Designing an antibody Fv against a DUF4258 domain-containing protein

An arginine on a loop was the most distinctive residue of this site, touched by both chains of the starting antibody fragment. It belonged to the target, a DUF4258 domain-containing protein from Pseudomonadota. All structures and outcomes here were computed, so they are plausible predictions that no experiment has checked.

Target sequence: MNDANMQRIIRELAQKSENVFFEPHAKKRMRQRNITPTQVYACLRKGVIDEPAHENIRGNWKCTLRHQHAGDLVRLTAVIEKDENGDWIAVVTVF

Starting Fv: VH: EVQLVESGGGLVQPGGSLRLSCAASGFDTEDSYAHWVRQAPGKGLEWVAEFSVSRGISYYADSVKGRFTISADTSKNTAYLQMNSLRAEDTAVYYCARLVPDFSNPNTVTDKDYWGQGTLVTVSS VL: DIQMTQSPSSLSASVGDRVTITCRASQSNVGSVAWYQQKPGKAPKLLIYSDSRLQSGVPSRFSGSRSGTDFTLTISSLQPEDFATYYCQQLGSTSFTFGQGTKVEIK

The two are predicted to dock like this:
């Protein structure tokens, strides 16, 4: 999978909040950094690849996205998870 | 620092039950995957089960499906393998493995795998 | 579950030799492959994941590759500490099967 396809898939999935799962660590980092879910969804829907897409040790496709508006930068790591029911986004952390 | 300690192995008769534990320390277990991998004496590795701690989703090898149940208790940093209806072919050293995101780098997430030293399960009359 | 057929089952080699180990998947829809090293009495150690990505702390003499359903682990110049058993593992979405293993012995 290349970066363009990874970004397209993330943007498609992120249109529905039911396709986005916040990992426990990501929730902790959002509280620590005062990053809102709205900012995370904006990054998923409008962001650009910052760390190139590659598979993690578990075999799932992972990338880092960034999104900037009005001087605020949000960076997050997203993984595309797959099961028998379809694909979803796991937000692993925010930076 | 990071430690995985398996326990609960032993001798059991065919048809019996055992519960294996994998106690973890030195990392945040709620973002990890737990795996059980077994190795019969003198044989190769066989994947048994996976559990996603954060999502509560489990998968099993065909050879154990319906007999084994993997779970975790994050308050104790421990994963479990409940083994029922044990058979002689289940005799093996059972390893716990954890696949863990490493959040220590402020610019990226890397992944680590950790393994215990194994616990022996013997199923014999 | 996808079967992973590993070959050879054993091999003898000398220090400095180039060693190649192969795994073949039973189905074309196989996921990515990881490679492990195991020494007697010890737990396995991850060397390669995602077919060709080197795990942190693993020497660069180890490399992995994929051609269709054929997966290869190569040790470019065998060292004394590399005498061990090696396993491939396929990482599908719902199953994670190992090959039978390859024992690398001193010649």
């Amino acid at each position: 999978m290349n970066d363009a396809n990874m970004q397209r898939i993330i943007r498609e999935l992120a249109q529905k909040s039911e396709n986005v799962f916040f990992e426990p660590h990501a929730k902790k980092r959002m509280r620590q950094r005062n990053i809102t879910p709205t900012q995370v969804y904006a990054c998923l829907r409008k962001g650009v690849i910052d760390e190139p897409a590659h598979e993690n040790i578990r075999g799932n496709w992972k990338c880092t996205l960034r999104h900037q508006h009005a001087g605020d930068l949000v960076r997050l790591t997203a993984v595309i998870e797959k099961d028998e029911n379809g694909d979803w986004i796991a937000v692993v952390t925010v930076f | 620092e990071v430690q995985l300690v398996e326990s609960g192995g032993g001798l059991v008769q065919p048809g019996g039950s055992l519960r294996l534990s994998c106690a973890a320390s030195g990392f945040d277990t709620e973002d990890s995957y737990a795996h059980w991998v077994r190795q019969a004496p003198g044989k190769g590795l066989e994947w048994v089960a996976e559990f996603s701690v954060s999502r509560g989703i489990s998968y099993y090898a065909d050879s154990v499906k319906g007999r084994f149940t993997i779970s975790a208790d994050t308050s104790k940093n421990t994963a479990y393998l409940q083994m029922n209806s044990l058979r002689a072919e289940d005799t093996a050293v059972y390893y716990c493995a954890r696949l863990v995101p490493d959040f220590s780098n402020p610019n990226t997430v890397t992944d680590k795998d950790y393994w215990g030293q194994g616990t022996l399960v013997t199923v014999s009359s | 579950d996808i079967q992973m057929t590993q070959s050879p089952s054993s091999l003898s080699a000398s220090v400095g030799d180039r060693v190649t180990i192969t795994c073949r998947a039973s189905q074309s829809n196989v996921g990515s492959v990881a490679w492990y090293q195991q020494k007697p009495g010890k737990a396995p150690k991850l060397l390669i994941y995602s077919d060709s990505r080197l795990q942190s702390g693993v020497p660069s003499r180890f490399s992995g590759s994929r051609s269709g359903t054929d997966f290869t682990l190569t040790i470019s110049s065998l060292q004394p500490e590399d005498f061990a058993t090696y396993y491939c593992q396929q990482l599908g979405s719902t199953s994670f099967t190992f090959g039978q293993g390859t024992k690398v012995e001193i010649k």

Numbering runs sequentially along each chain. Antibody residues are marked heavy or light, and all others are the target's. The arginine, Arg58, began by pairing with heavy Glu50 and lying against heavy Tyr33, heavy Leu99 and light Leu91. Each round was compared with the reference, the best design up to that point.

Round 1. With heavy S54L + heavy R55Q + light Y49I, predicted association with the target deteriorated sharply. In CDR-H2, heavy Ser54 had hydrogen-bonded to target Glu23 and heavy Arg55 had rested on Phe21 and Trp88, while light Tyr49, in the framework, had covered Asn56 and Ile57. The variant could not be placed reliably, and the damage could not be traced to one change.

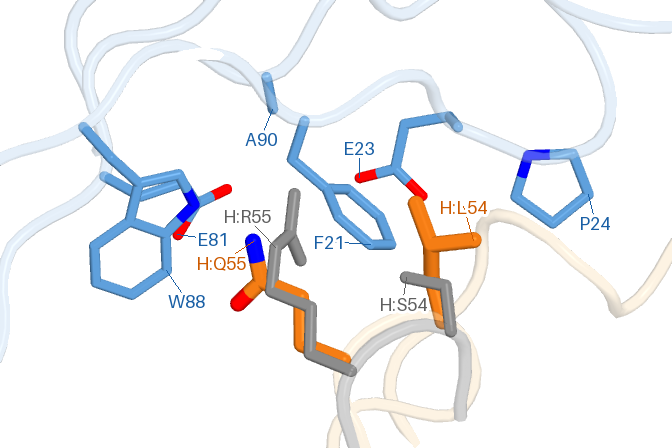
Heavy S54L + R55Q laid onto the earlier pose near Phe21, Glu23 and Trp88, with old side chains gray, new ones orange and target residues blue. Here and below, any dashes link polar atoms that lie close in one sampled model; only those that persist from model to model count as bonds in the text.

Round 2. For heavy Y33F + heavy S54Q + light S50I, computed affinity fell far below the reference. The original side chains had hydrogen-bonded to target Glu81, Glu23 and Glu55, respectively, and each change removed a hydroxyl. Leaving those carboxylates without their partners may have been costly, but no dependable complex emerged to show it.

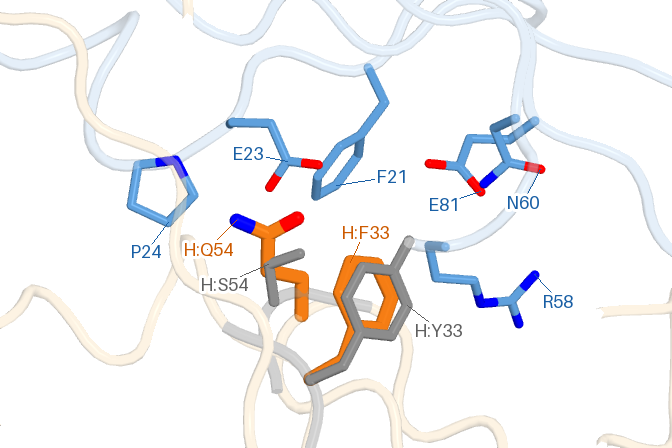
Heavy Y33F + S54Q laid onto the earlier pose near target Glu23, Arg58 and Glu81.

Round 3. The binder with heavy F103Q + heavy P106I + light S50K was expected to bind far less avidly than the reference. In CDR-H3, heavy Phe103 had lain against target His25, Val92 and Thr93, and heavy Pro106 had only grazed Arg75 and Phe95. Losing the ring, the proline's rigidity or the bond from light Ser50 to Glu55 could each have mattered; the variant's position was too uncertain to tell.

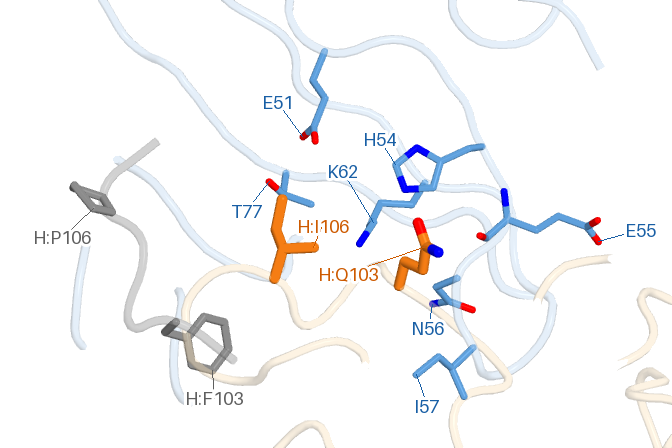
Heavy F103Q + P106I laid onto the earlier pose, with target Glu55, Ile57, Lys62 and Thr77 drawn.

Round 4. On making light R53P, predicted binding stayed put. The CDR-L2 arginine had leaned on target His54, whereas proline kept no lasting contact, suggesting that this interaction contributed little. The starting design remained the reference.

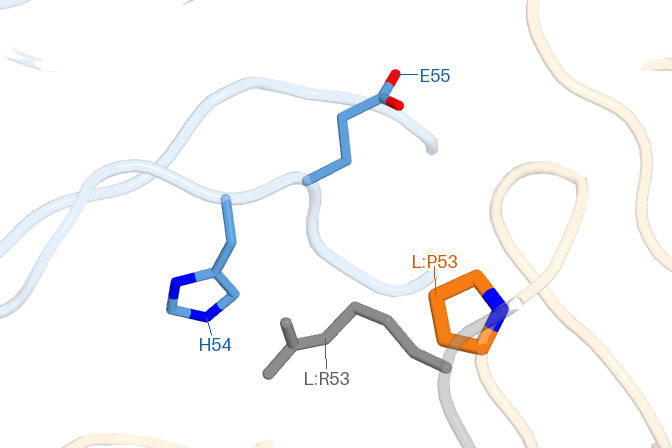
Light R53P near target His54 and Glu55.

Round 5. With heavy D31N + heavy R55L + light F96K, modelled association seemed to hold. Heavy Asn31 kept the hydrogen bond to the target His25 backbone and removed a negative charge near Glu23, but lost packing on Pro24 and His25. Heavy Leu55 retained Phe21 and traded Trp88 for Glu81. Light Lys96 bonded to the backbone of Arg58, which phenylalanine had only brushed. Elsewhere, new bonds reached Lys82 and Glu55, while heavy Ser54 let go of Glu23. Gains and losses may have cancelled, and nothing was kept.

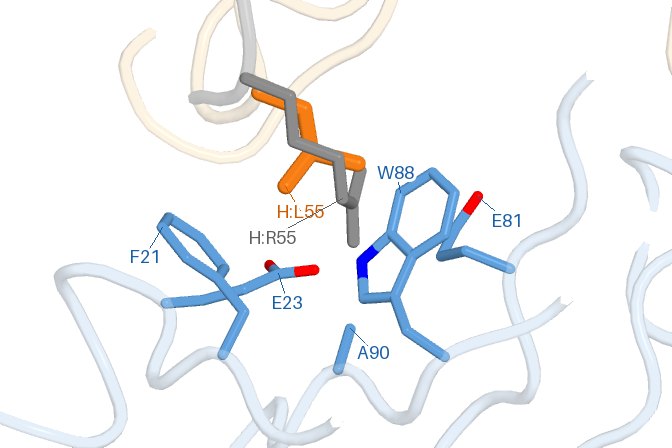
Heavy R55L beside target Phe21, Glu81 and Trp88.

Round 6. For heavy D31N + heavy S54Y + heavy P101E, predicted affinity showed a large decline from the reference. No trustworthy arrangement was found. Since heavy D31N had been tolerated in round 5, suspicion fell on the bulky tyrosine replacing a serine beside target Glu23 and Pro24, or on the charge replacing a proline near nonpolar Val92.

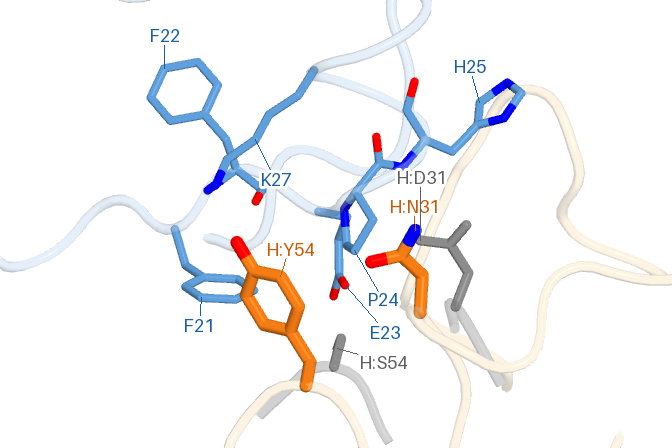
Heavy D31N + S54Y laid onto the earlier pose near target Glu23, Pro24 and His25.

Round 7. The binder with heavy S54K + heavy N107V + heavy K112W was predicted to bind much less avidly. Heavy Asn107 had made a backbone hydrogen bond to target Arg75, and heavy Lys112 had hardly reached Ile57; their replacements could not be located with confidence. Leucine, glutamine, tyrosine and lysine at heavy 54 had now all accompanied severe losses. That suggested limited room, although none was tested alone.

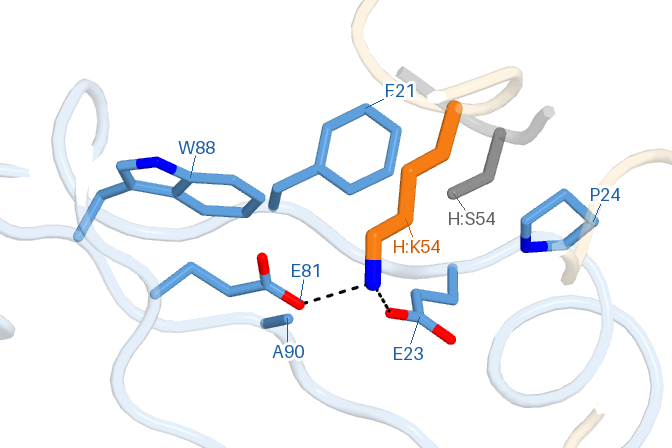
Heavy S54K near target Phe21, Glu23, Pro24 and Trp88.

Round 8. On making heavy E30D + heavy N107L + heavy D111W, computed binding went down. Heavy Asp30 still touched target Pro24 but lost the salt bridge to Lys28. Heavy Leu107 exchanged the backbone bond to Arg75 for packing on Glu51 and Phe95. Heavy Trp111 stayed against Ile57 but could not pair with Lys62. The added nonpolar surface apparently did not make up for the lost polar interactions.

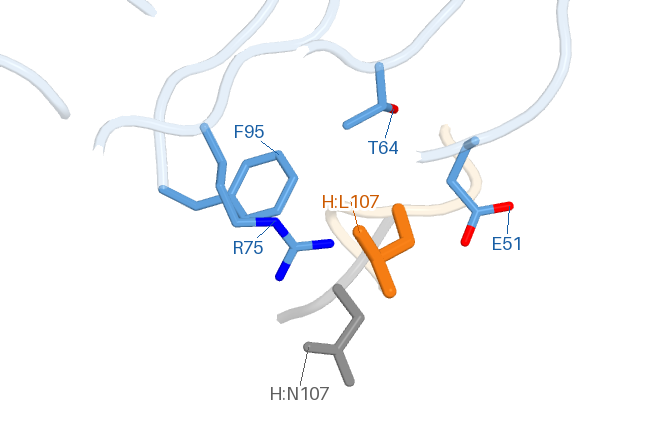
Heavy N107L near target Glu51, Arg75 and Phe95.

Round 9. With heavy D111E, predicted association improved. This CDR-H3 glutamate preserved the aspartate's salt bridge to target Lys62 and its contact with Ile57, and also packed against Asn56. The extra methylene probably added reach while retaining the charge that tryptophan had lacked. This design became the reference.

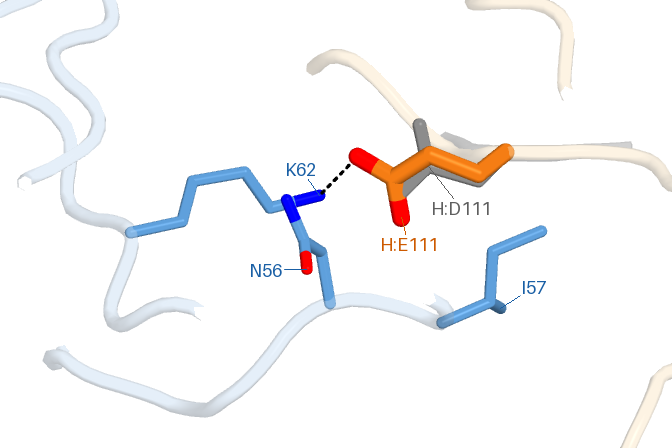
Heavy D111E among target Asn56, Ile57 and Lys62.

Round 10. For heavy N107D, modelled affinity declined from the reference. The backbone bond to target Arg75 persisted, and heavy Asp28 and heavy Glu30 even regained salt bridges to Lys28. The contacts did not explain the loss, and the change was dropped.

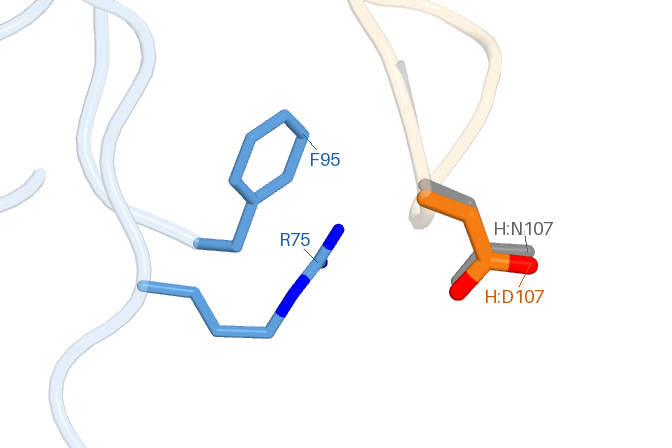
Heavy N107D near target Arg75 and Phe95.

Round 11. The binder with heavy E30D was expected to bind about as avidly as the reference. In this background, both acids simply rested against target Pro24, so the shorter CDR-H1 side chain seemed to give up little. The reference stood.

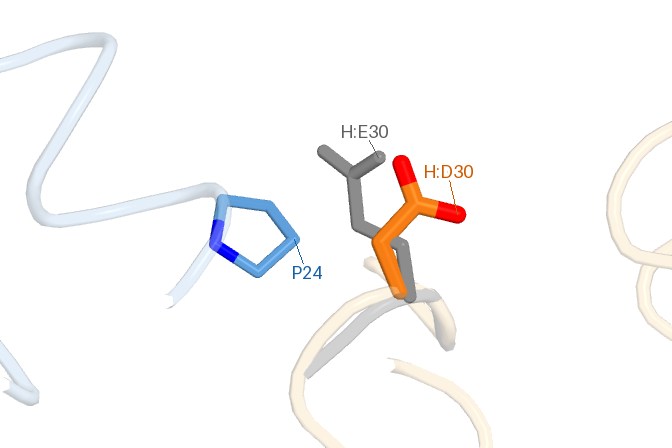
Heavy E30D beside target Pro24.

Round 12. On making heavy E30D + heavy S52R + heavy F103Y, predicted binding went up. Heavy Ser52 had had no stable partner, but arginine formed salt bridges to target Glu23 and Glu81. Heavy Asp30 remained on Pro24, and heavy Tyr103 kept the ring's contacts with His25, Val92 and Thr93. Further contacts appeared at Arg58 and Asn60, while heavy Asp31 withdrew from Pro24 and His25. A positive charge between acids was an attractive explanation, but it was not isolated. All three changes entered the reference.

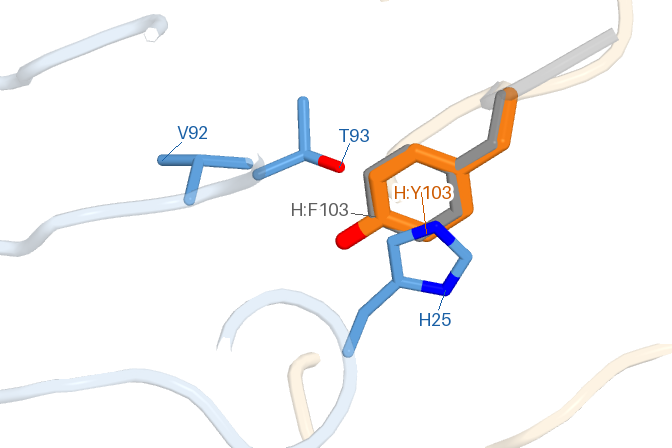
Heavy F103Y against target His25, Val92 and Thr93.

Round 13. With heavy V109T, computed association held roughly steady. Threonine kept the backbone bond to target Lys62 and the packing on Thr77. It added a hydrogen bond to Thr77 but lost valine's contacts with Thr93 and Phe95, while heavy Pro101 settled onto Val92. This looked like an even exchange between similarly shaped side chains, and valine stayed.

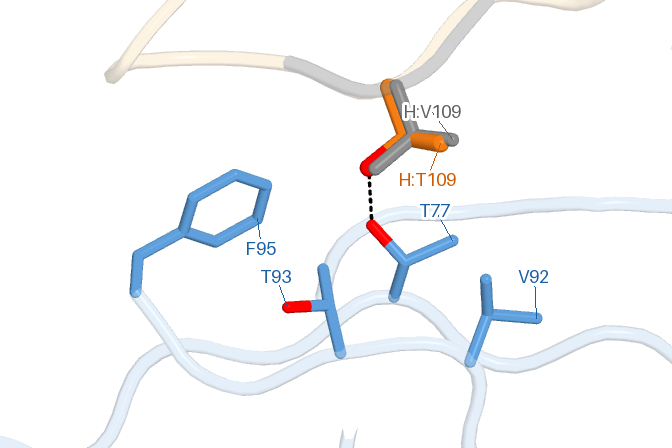
Heavy V109T near target Thr77, Thr93 and Phe95.

Round 14. For light L91Q, predicted affinity showed no real departure from the reference. The CDR-L3 leucine had packed against target Arg58 and Gly59; glutamine instead bonded to the Ile57 backbone, and heavy Glu50 lost its packing on Arg58. The new bond perhaps offset the lost packing. Leucine was retained.

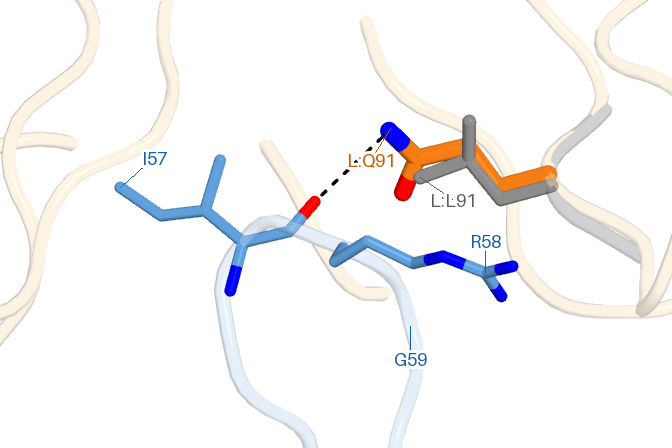
Light L91Q beside target Ile57, Arg58 and Gly59.

Round 15. The binder with heavy T108K was modelled as binding about as avidly as the reference. Threonine had hydrogen-bonded to target Glu51, whereas lysine only skimmed Glu51 and Phe95, forming no salt bridge despite its complementary charge. The threonine's bond seemed dispensable, but the change was not adopted.

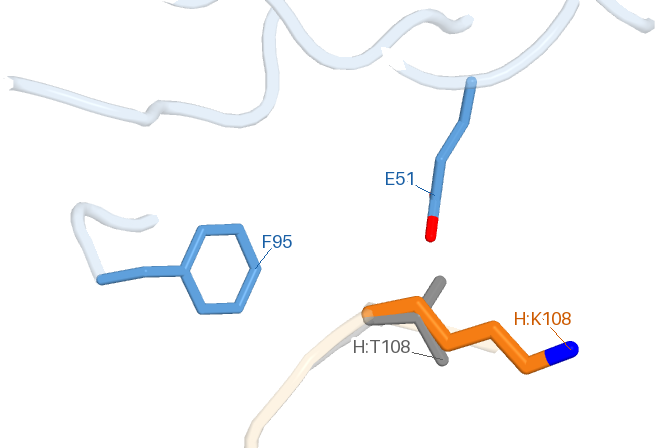
Heavy T108K near target Glu51 and Phe95.

Round 16. On making heavy N107F, predicted binding stayed level. The hydrogen bond to target Arg75 came from the binder's backbone, so it could survive the swap, and the ring found no additional partner. Asparagine remained.

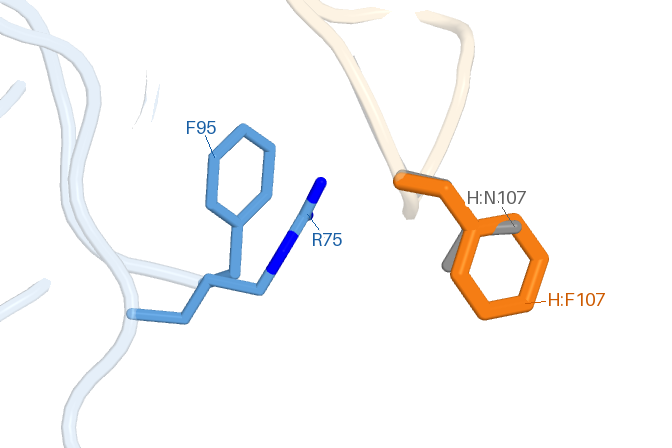
Heavy N107F near target Arg75 and Phe95.

Round 17. With heavy D31Y, modelled association improved. Aspartate had pressed against the like-charged target Glu23, which tyrosine scarcely touched. Around it, heavy Ser32 bonded to Glu23, heavy Asp30 paired with Lys28 and heavy Tyr33 packed on Glu81. Heavy Arg52 and heavy Ser54 both released Glu23, and the serine also left Phe21. Because asparagine had removed the same charge without a net gain in round 5, albeit with other changes, the benefit may have owed as much to this rearrangement as to reduced repulsion. This became the reference.

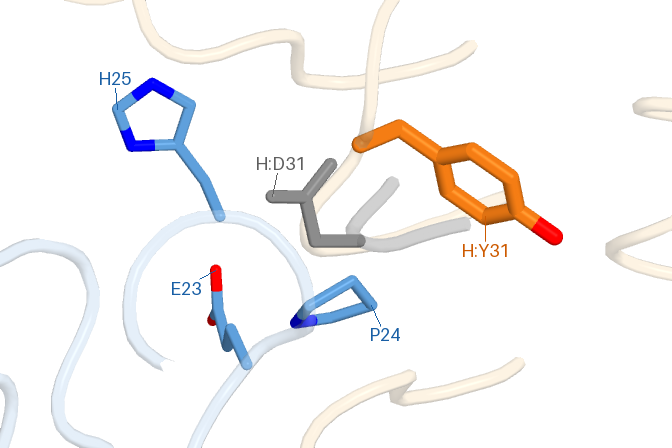
Heavy D31Y near target Glu23, Pro24 and His25.

Round 18. For heavy N107D, computed affinity was about level with the reference. The backbone bond to target Arg75 gave way to a salt bridge, but the new carboxylate also sat near Glu51, so attraction and repulsion may have balanced. The contrast with round 10 suggested that the effect depended on the surrounding design. The change was not kept.

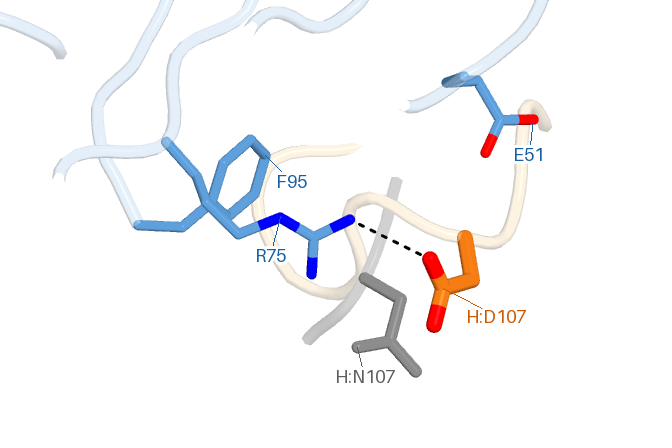
Heavy N107D near target Glu51, Arg75 and Phe95.

The best design was that of round 17, carrying heavy E30D + D31Y + S52R + F103Y + D111E and an unchanged light chain. It was predicted to bind far better than the start, with a confidently modelled interface.

Final Fv: VH: EVQLVESGGGLVQPGGSLRLSCAASGFDTDYSYAHWVRQAPGKGLEWVAEFRVSRGISYYADSVKGRFTISADTSKNTAYLQMNSLRAEDTAVYYCARLVPDYSNPNTVTEKDYWGQGTLVTVSS VL: DIQMTQSPSSLSASVGDRVTITCRASQSNVGSVAWYQQKPGKAPKLLIYSDSRLQSGVPSRFSGSRSGTDFTLTISSLQPEDFATYYCQQLGSTSFTFGQGTKVEIK

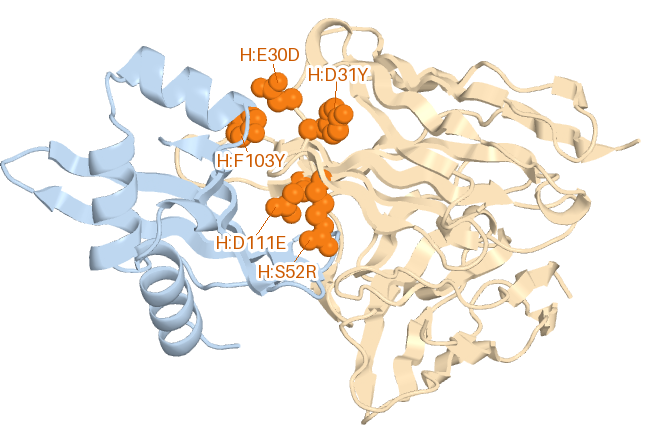
The whole final complex, with the target pale blue, the binder pale orange and side chains that differ from the start as orange spheres.

For this target, the predictions favored enclosing the Ile57 and Arg58 loop with nonpolar and aromatic side chains: heavy Tyr33 and heavy Leu99, and light Leu46, light Tyr49 and light Leu91. Heavy His35 and heavy Asp113 supplied polar partners for Arg58, though neither was varied. The clearest single-change preferences were glutamate at heavy 111, reaching Asn56 while pairing with Lys62, and tyrosine over aspartate at heavy 31, beside Glu23.

The best model also had an aromatic ring at heavy 103 against His25, Val92 and Thr93, a compact branched residue at heavy 109 on Thr77, and an acid at heavy 30 for Lys28. Hydroxyls at heavy 32, 33 and 54 and light 32 and 50 met the target's glutamates. Heavy Arg52 ended on Trp88 and the Lys82 backbone, so its earlier salt bridges were apparently not essential. Light 53 and heavy 108 tolerated the substitutions tried, and heavy 107 gained from none.

The predictions argued against an acid at heavy 31. More tentatively, since these changes came only in combinations, they disfavored enlarging heavy Ser54, removing the charge at heavy 111, replacing light Ser50, or giving up the rings at heavy 103 and light 49.